The binder covers an exposed strand edge of its target, a DUF4279 domain-containing protein from Gammaproteobacteria, together with the loops and helical segments around that edge.

Target sequence: MPKLIYCYLNIFGSDFDAASFSVLDGVPKGDIVHQKSAAPKLRSPIKAMRQGNVVSWKTDKRYFSTNDIDNYEIFHDYLYEEDFLIRFLNDHMKLKELLKPFENETTEIWLVAIYEASLNERASGIYLGSNLIMALSNLNCAFSTDIHFLDN

Starting binder sequence: MKIRKINIEIPINEKEFVFWIEDEDGSSIVIYGKKEDDEIKYTVAFYDGDELIEEEDKSLSEVLKDLGDKYEDAKNPLKALEKILLEN

In the starting design, the binder's first strand pairs with target residues F143 to F149, while other binder strands meet the target segment from P40 to K47. All structures here are computed, and every change in binding reflects how a structure prediction model rates the interface rather than a measurement. Each variant is made from, and compared with, the best design so far, called the reference.

## Variant 1: I3->M

With I3->M, the binder is predicted to bind more weakly. I3 lies in the loop before the first strand and packs against target F149, whereas the methionine variant cannot be placed reliably on the target. A longer, more flexible side chain may fit this spot less well. The starting design remains the reference.

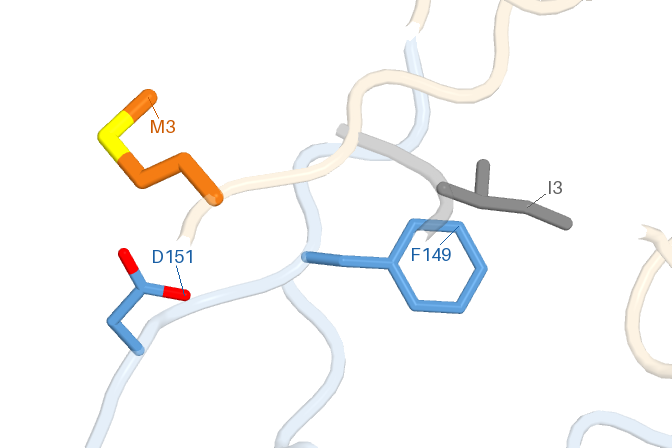
I3->M overlaid on the earlier pose near target F149 and D151, with the old side chain gray, the new one orange and target residues blue. These views use one predicted model apiece and draw its polar contacts as dashes; the text counts only contacts that most of the models share.

## Variant 2: I10->L, N13->K and W20->T

Together, I10->L, N13->K and W20->T raise predicted affinity. Binder L10 preserves the backbone hydrogen bond to target F143, and K13, in the following loop, hydrogen-bonds to target N140, where asparagine had no stable partner. In the second strand, T20 gives up the tryptophan's packing against target P40 and K47. Binder I12 also moves from target N140 to L136. The gain cannot be assigned to any one replacement, and all three enter the reference.

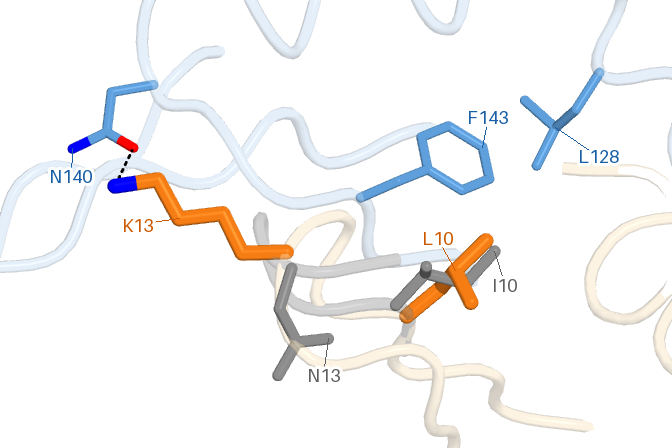
I10->L and N13->K with target L128, N140 and F143.

## Variant 3: L10->E, T43->V and D50->V

The combination of L10->E, T43->V and D50->V ranks far worse, and no dependable pose is found. In the reference, binder T43 and D50 only graze target L42 and K41, respectively, while L10 belongs to the paired strand. A charge at position 10, near hydrophobic target side chains, is a plausible cause, but its effect is not isolated. None of the replacements is kept.

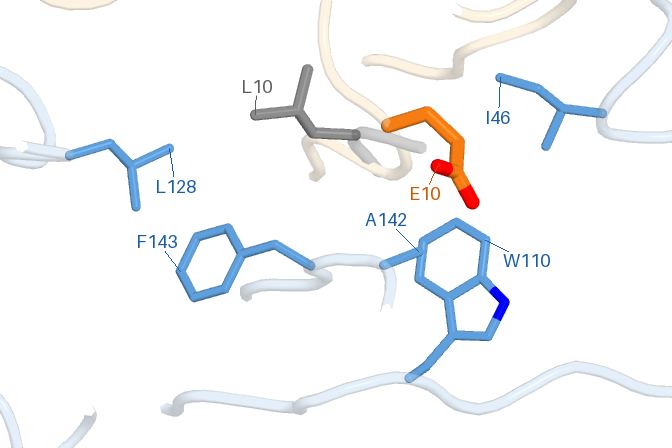
L10->E overlaid on the earlier pose among target I46, W110, L128, A142 and F143.

## Variant 4: I8->L

Predicted affinity falls steeply with I8->L. Binder I8, midway along the first strand, both packs against target T145 and shares a backbone hydrogen bond with it; with leucine, the binding mode becomes uncertain. Since the two residues are isomers, the position probably depends on isoleucine's shape or its preference for strands. I8 stays.

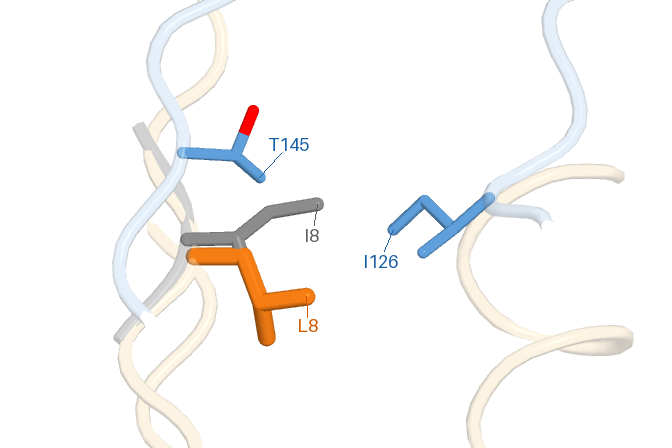
I8->L beside target I126 and T145.

## Variant 5: P11->V

The P11->V variant outperforms the reference in silico. Proline at this first-strand position packs against target I46, and valine reaches both I46 and W110. Binder I12 and V18 also gain packing on target I133 and K47, respectively. Valine suits a strand better than proline and probably fills this hydrophobic patch more completely. This variant becomes the reference.

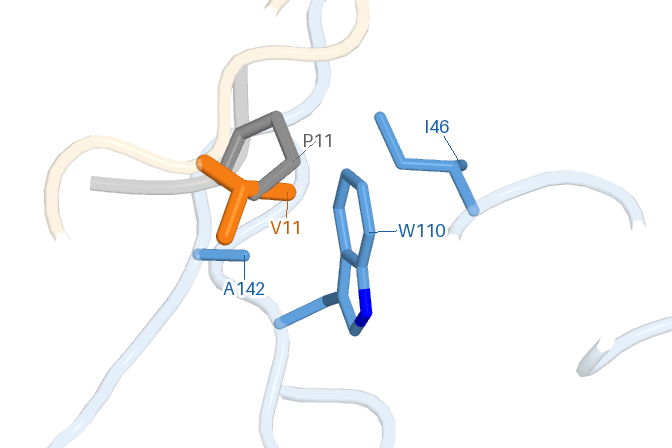
P11->V with target I46, W110 and A142.

## Variant 6: Y32->G

Y32->G leaves predicted affinity about the same. The tyrosine, in the third strand, rests on target S44, whereas glycine only brushes target L42 and I46. Binder V11 loses its packing on I46, but binder E55 gains contact with target R43, which may compensate. The ring appears dispensable, although the reference retains it.

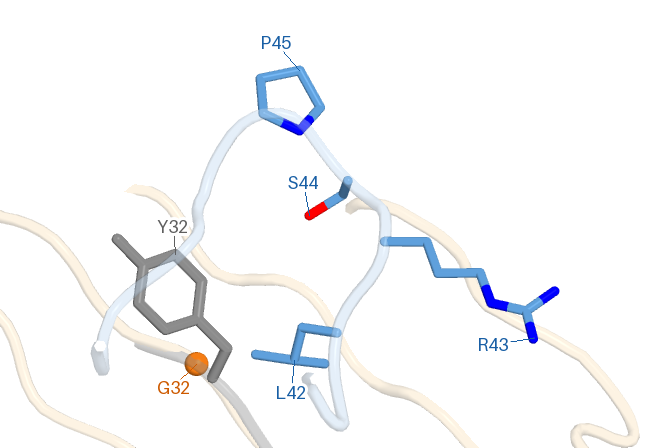
Y32->G alongside target L42, R43, S44 and P45.

## Variant 7: I8->D

The binder carrying I8->D is predicted to bind far more weakly. No reliable pose remains in which to follow the pairing and packing that I8 makes with target T145. Aspartate brings charge to a largely nonpolar site and, like leucine, lacks isoleucine's branch next to the backbone. Both results suggest a need for that particular hydrophobic shape, and the replacement is dropped.

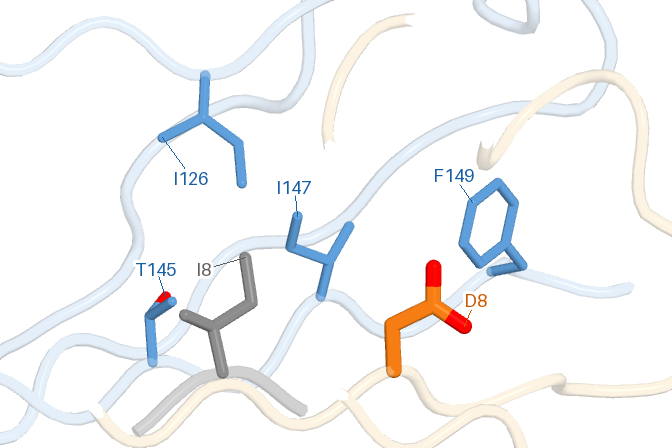
I8->D overlaid on the earlier pose near target I126, T145, I147 and F149.

## Variant 8: E55->L

After E55->L, the design ranks about level with the reference. Binder E55, in the fifth strand, packs against target L42, but leucine finds no lasting contact. Elsewhere, binder E9 trades its salt bridge with target R50 for a hydrogen bond to target S44, and binder S28 hydrogen-bonds to target R43. These exchanges may cancel out, and E55 is retained.

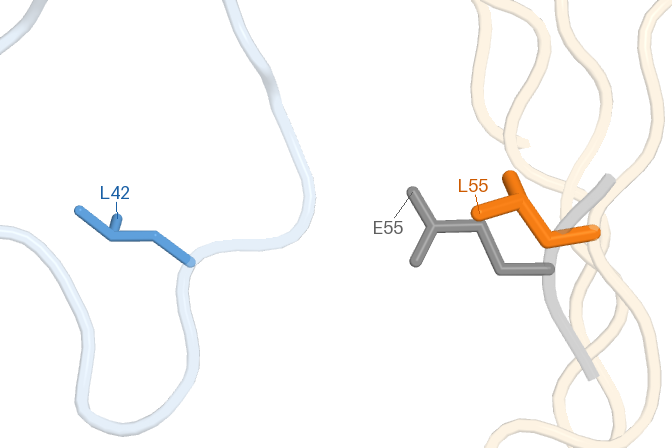
E55->L near target L42.

## Variant 9: R4->L

Little changes in predicted affinity with R4->L. At the start of the first strand, arginine and leucine make the same backbone hydrogen bond to target F149. The position seems to contribute through its main chain, which would explain why losing the charge matters so little. The reference is unchanged.

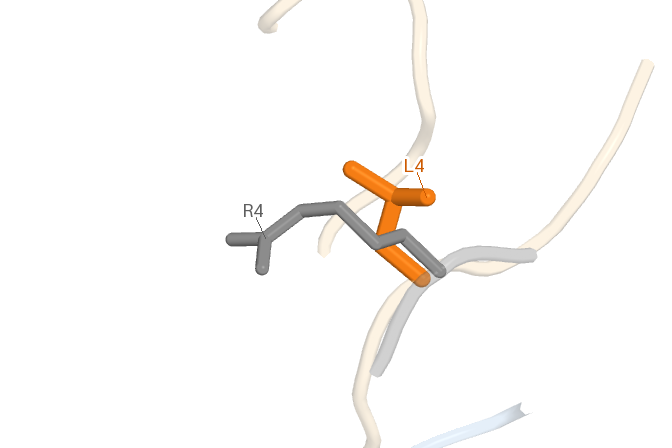
R4->L, with no target residue close enough to be drawn.

## Variant 10: V30->I

V30->I performs much like the reference in silico. Both side chains pack from the binder's third strand against target K41 and L42. The extra carbon is accommodated but reaches no new partner, and V30 stays.

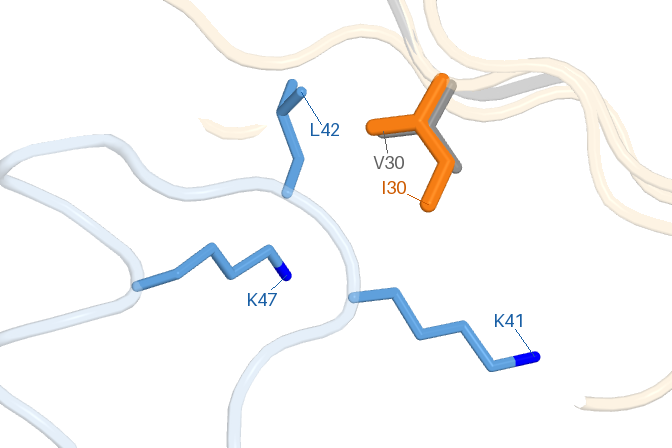
V30->I with target K41, L42 and K47.

## Variant 11: K5->E

Reversing a charge with K5->E lowers predicted affinity. Binder K5 lies against target D146 and H148 on the paired strand. Glutamate keeps the H148 contact but brings a negative charge close to D146, so repulsion is the likely cost. The lysine is kept.

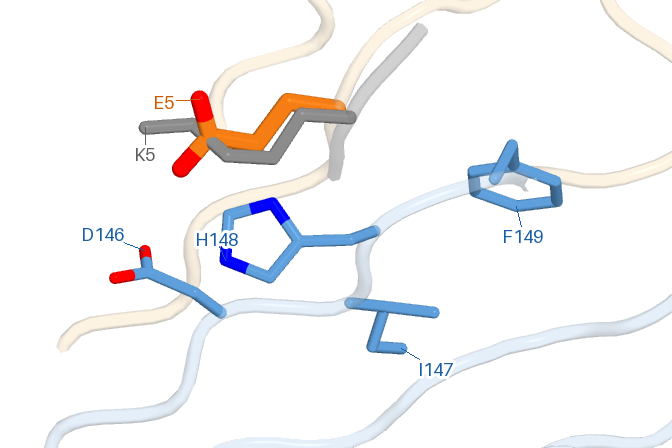
K5->E opposite target D146, I147, H148 and F149.

## Variant 12: D73->H

With D73->H, the binder is predicted to bind more tightly. The aspartate, on the second helix, makes only glancing contact with target R122 and F149. Histidine hydrogen-bonds to the backbone of target L119 and E121 and packs against target L119, A123 and F149. Its ring offers both polar atoms and a flat packing face, which probably helps anchor the helix to this loop. The replacement joins the reference.

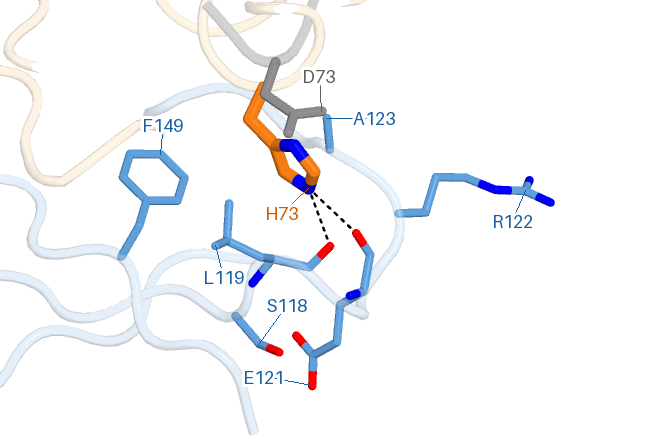
D73->H among target S118, L119, E121, R122, A123 and F149.

## Variant 13: E9->D

Shortening a side chain with E9->D has no clear effect on predicted affinity. From the first strand, aspartate maintains the salt bridge with target R50 and the packing on W110, and adds a hydrogen bond to target S144. Either acid appears to serve, and E9 remains.

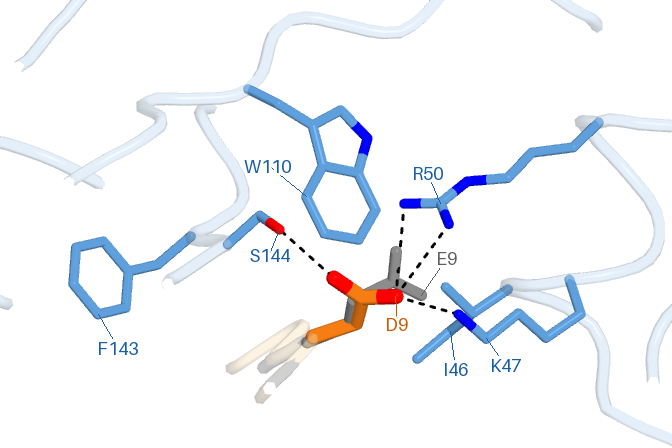
E9->D with target K47, R50, W110 and S144.

## Variant 14: N76->D

The N76->D variant ranks about the same as the reference. On the second helix, it exchanges a hydrogen bond to the backbone of target A123 for a salt bridge with target R122, while still packing on S124. The polar interactions may be of similar value, and the replacement is not adopted.

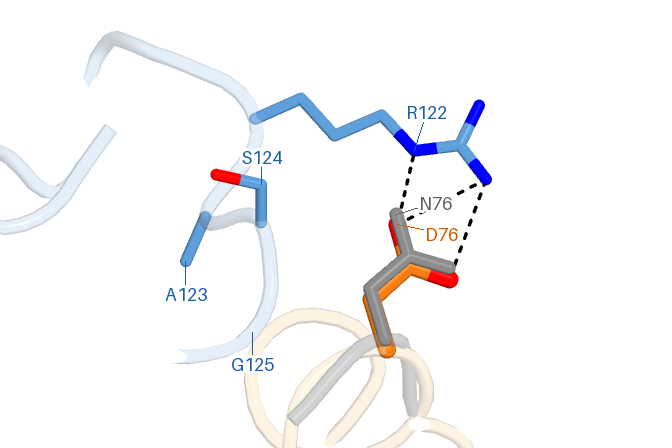
N76->D beside target R122, A123, S124 and G125.

## Variant 15: I3->L

I3->L underperforms by a wide margin in silico. Leucine hardly reaches target F149, against which isoleucine packs. Binder K2 also loses its contacts with target L119 and D151, and binder I8 no longer packs on target T145. Despite new contacts elsewhere, a poorer fit at position 3 seems to disturb the neighbouring strand. I3 is retained.

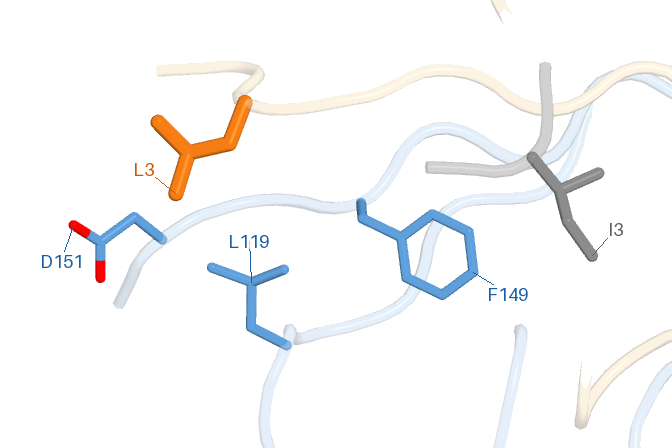
I3->L near target L119, F149 and D151, with the earlier binder overlaid on the new pose.

## Variant 16: Y47->F

Predicted affinity holds steady with Y47->F. Removing the hydroxyl from this fourth-strand residue costs a hydrogen bond to the backbone of target L42, while the phenylalanine ring packs against target K41. The hydrogen bond thus appears replaceable, but the reference keeps Y47.

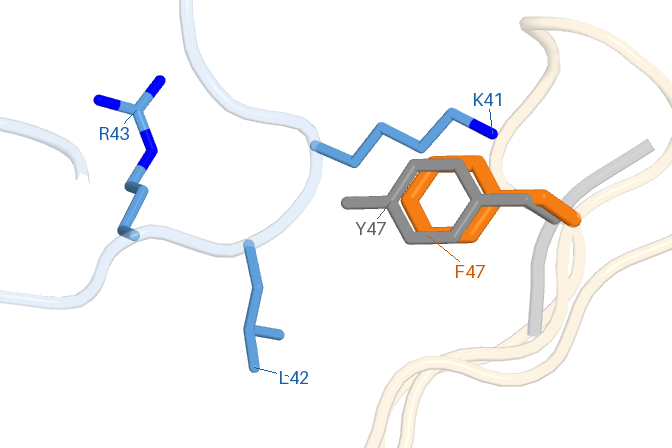
Y47->F with target K41, L42 and R43.

## Variant 17: P77->N

With P77->N, the design ranks worse. Asparagine preserves the second helix's packing on target G125 and adds a hydrogen bond to the backbone of target I126. However, binder H73 loses its packing on target F149, and binder K2 its salt bridge with target D151. Proline may help position the helix, although the mixed gains and losses do not settle the cause. P77 stays.

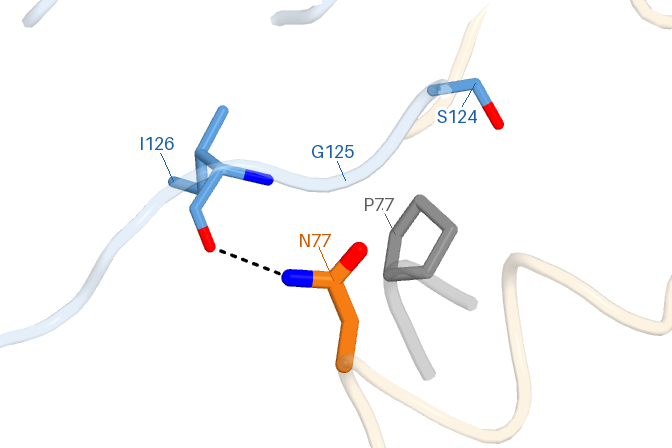
P77->N beside target S124, G125 and I126.

## Variant 18: I3->T

The I3->T variant is predicted to bind much more weakly. Threonine only skims target L119, F149 and L150, and the binder shifts position, losing the salt bridge from K2 to target D151 and the packing of I8 on target T145. Threonine is branched like isoleucine but smaller and polar. Taken with methionine and leucine, it suggests that this site needs both isoleucine's shape and its hydrophobic bulk. The replacement is discarded.

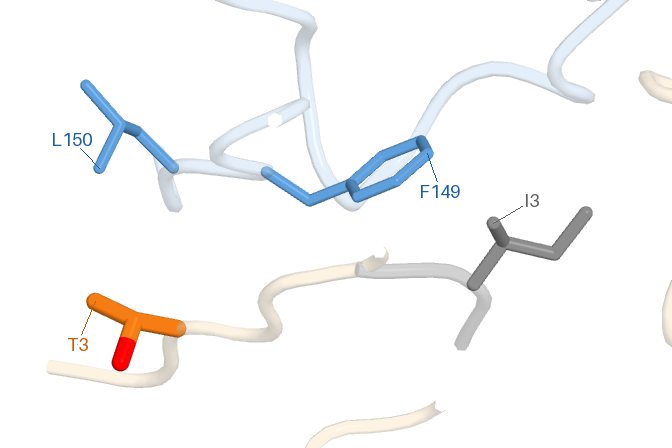
I3->T near target F149 and L150, with the earlier binder overlaid on the new pose.

## The resulting design

The best design is variant 12, which carries I10->L, P11->V, N13->K, W20->T and D73->H. It ranks far better than the starting design, and its interface is predicted with confidence.

Final binder sequence: MKIRKINIELVIKEKEFVFTIEDEDGSSIVIYGKKEDDEIKYTVAFYDGDELIEEEDKSLSEVLKDLGDKYEHAKNPLKALEKILLEN

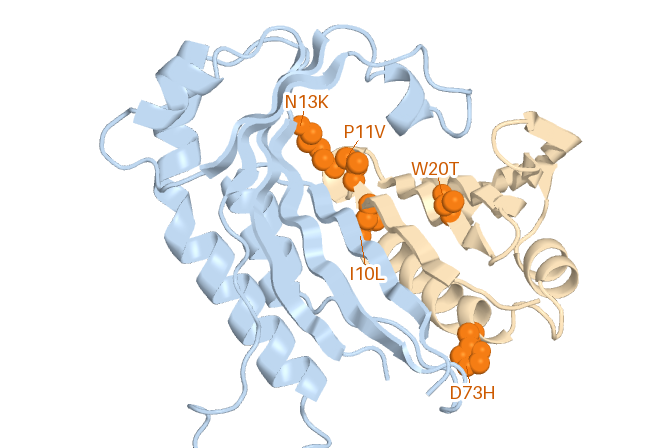
The final complex, with the target pale blue, the binder pale orange and side chains that differ from the start as orange spheres.

The predictions favor a binder whose strand pairs with target F143 to F149 through the backbone of positions 4 to 10. They favor isoleucine at binder positions 3 and 8, against target F149 and T145, and valine at position 11, against target I46 and W110. Lysine suits position 5 beside target D146, and either acid suits position 9 opposite target R50. On the second helix, they favor histidine at position 73, engaging the target loop from L119 to A123, and proline at position 77, against target G125.

Binder positions 4, 30, 32, 47, 55 and 76 tolerate the replacements tried, without predicted gain. The predictions argue against replacing I3 or I8, even with leucine, against an acid facing target D146, against asparagine at position 77 and, less certainly, against a charge at position 10.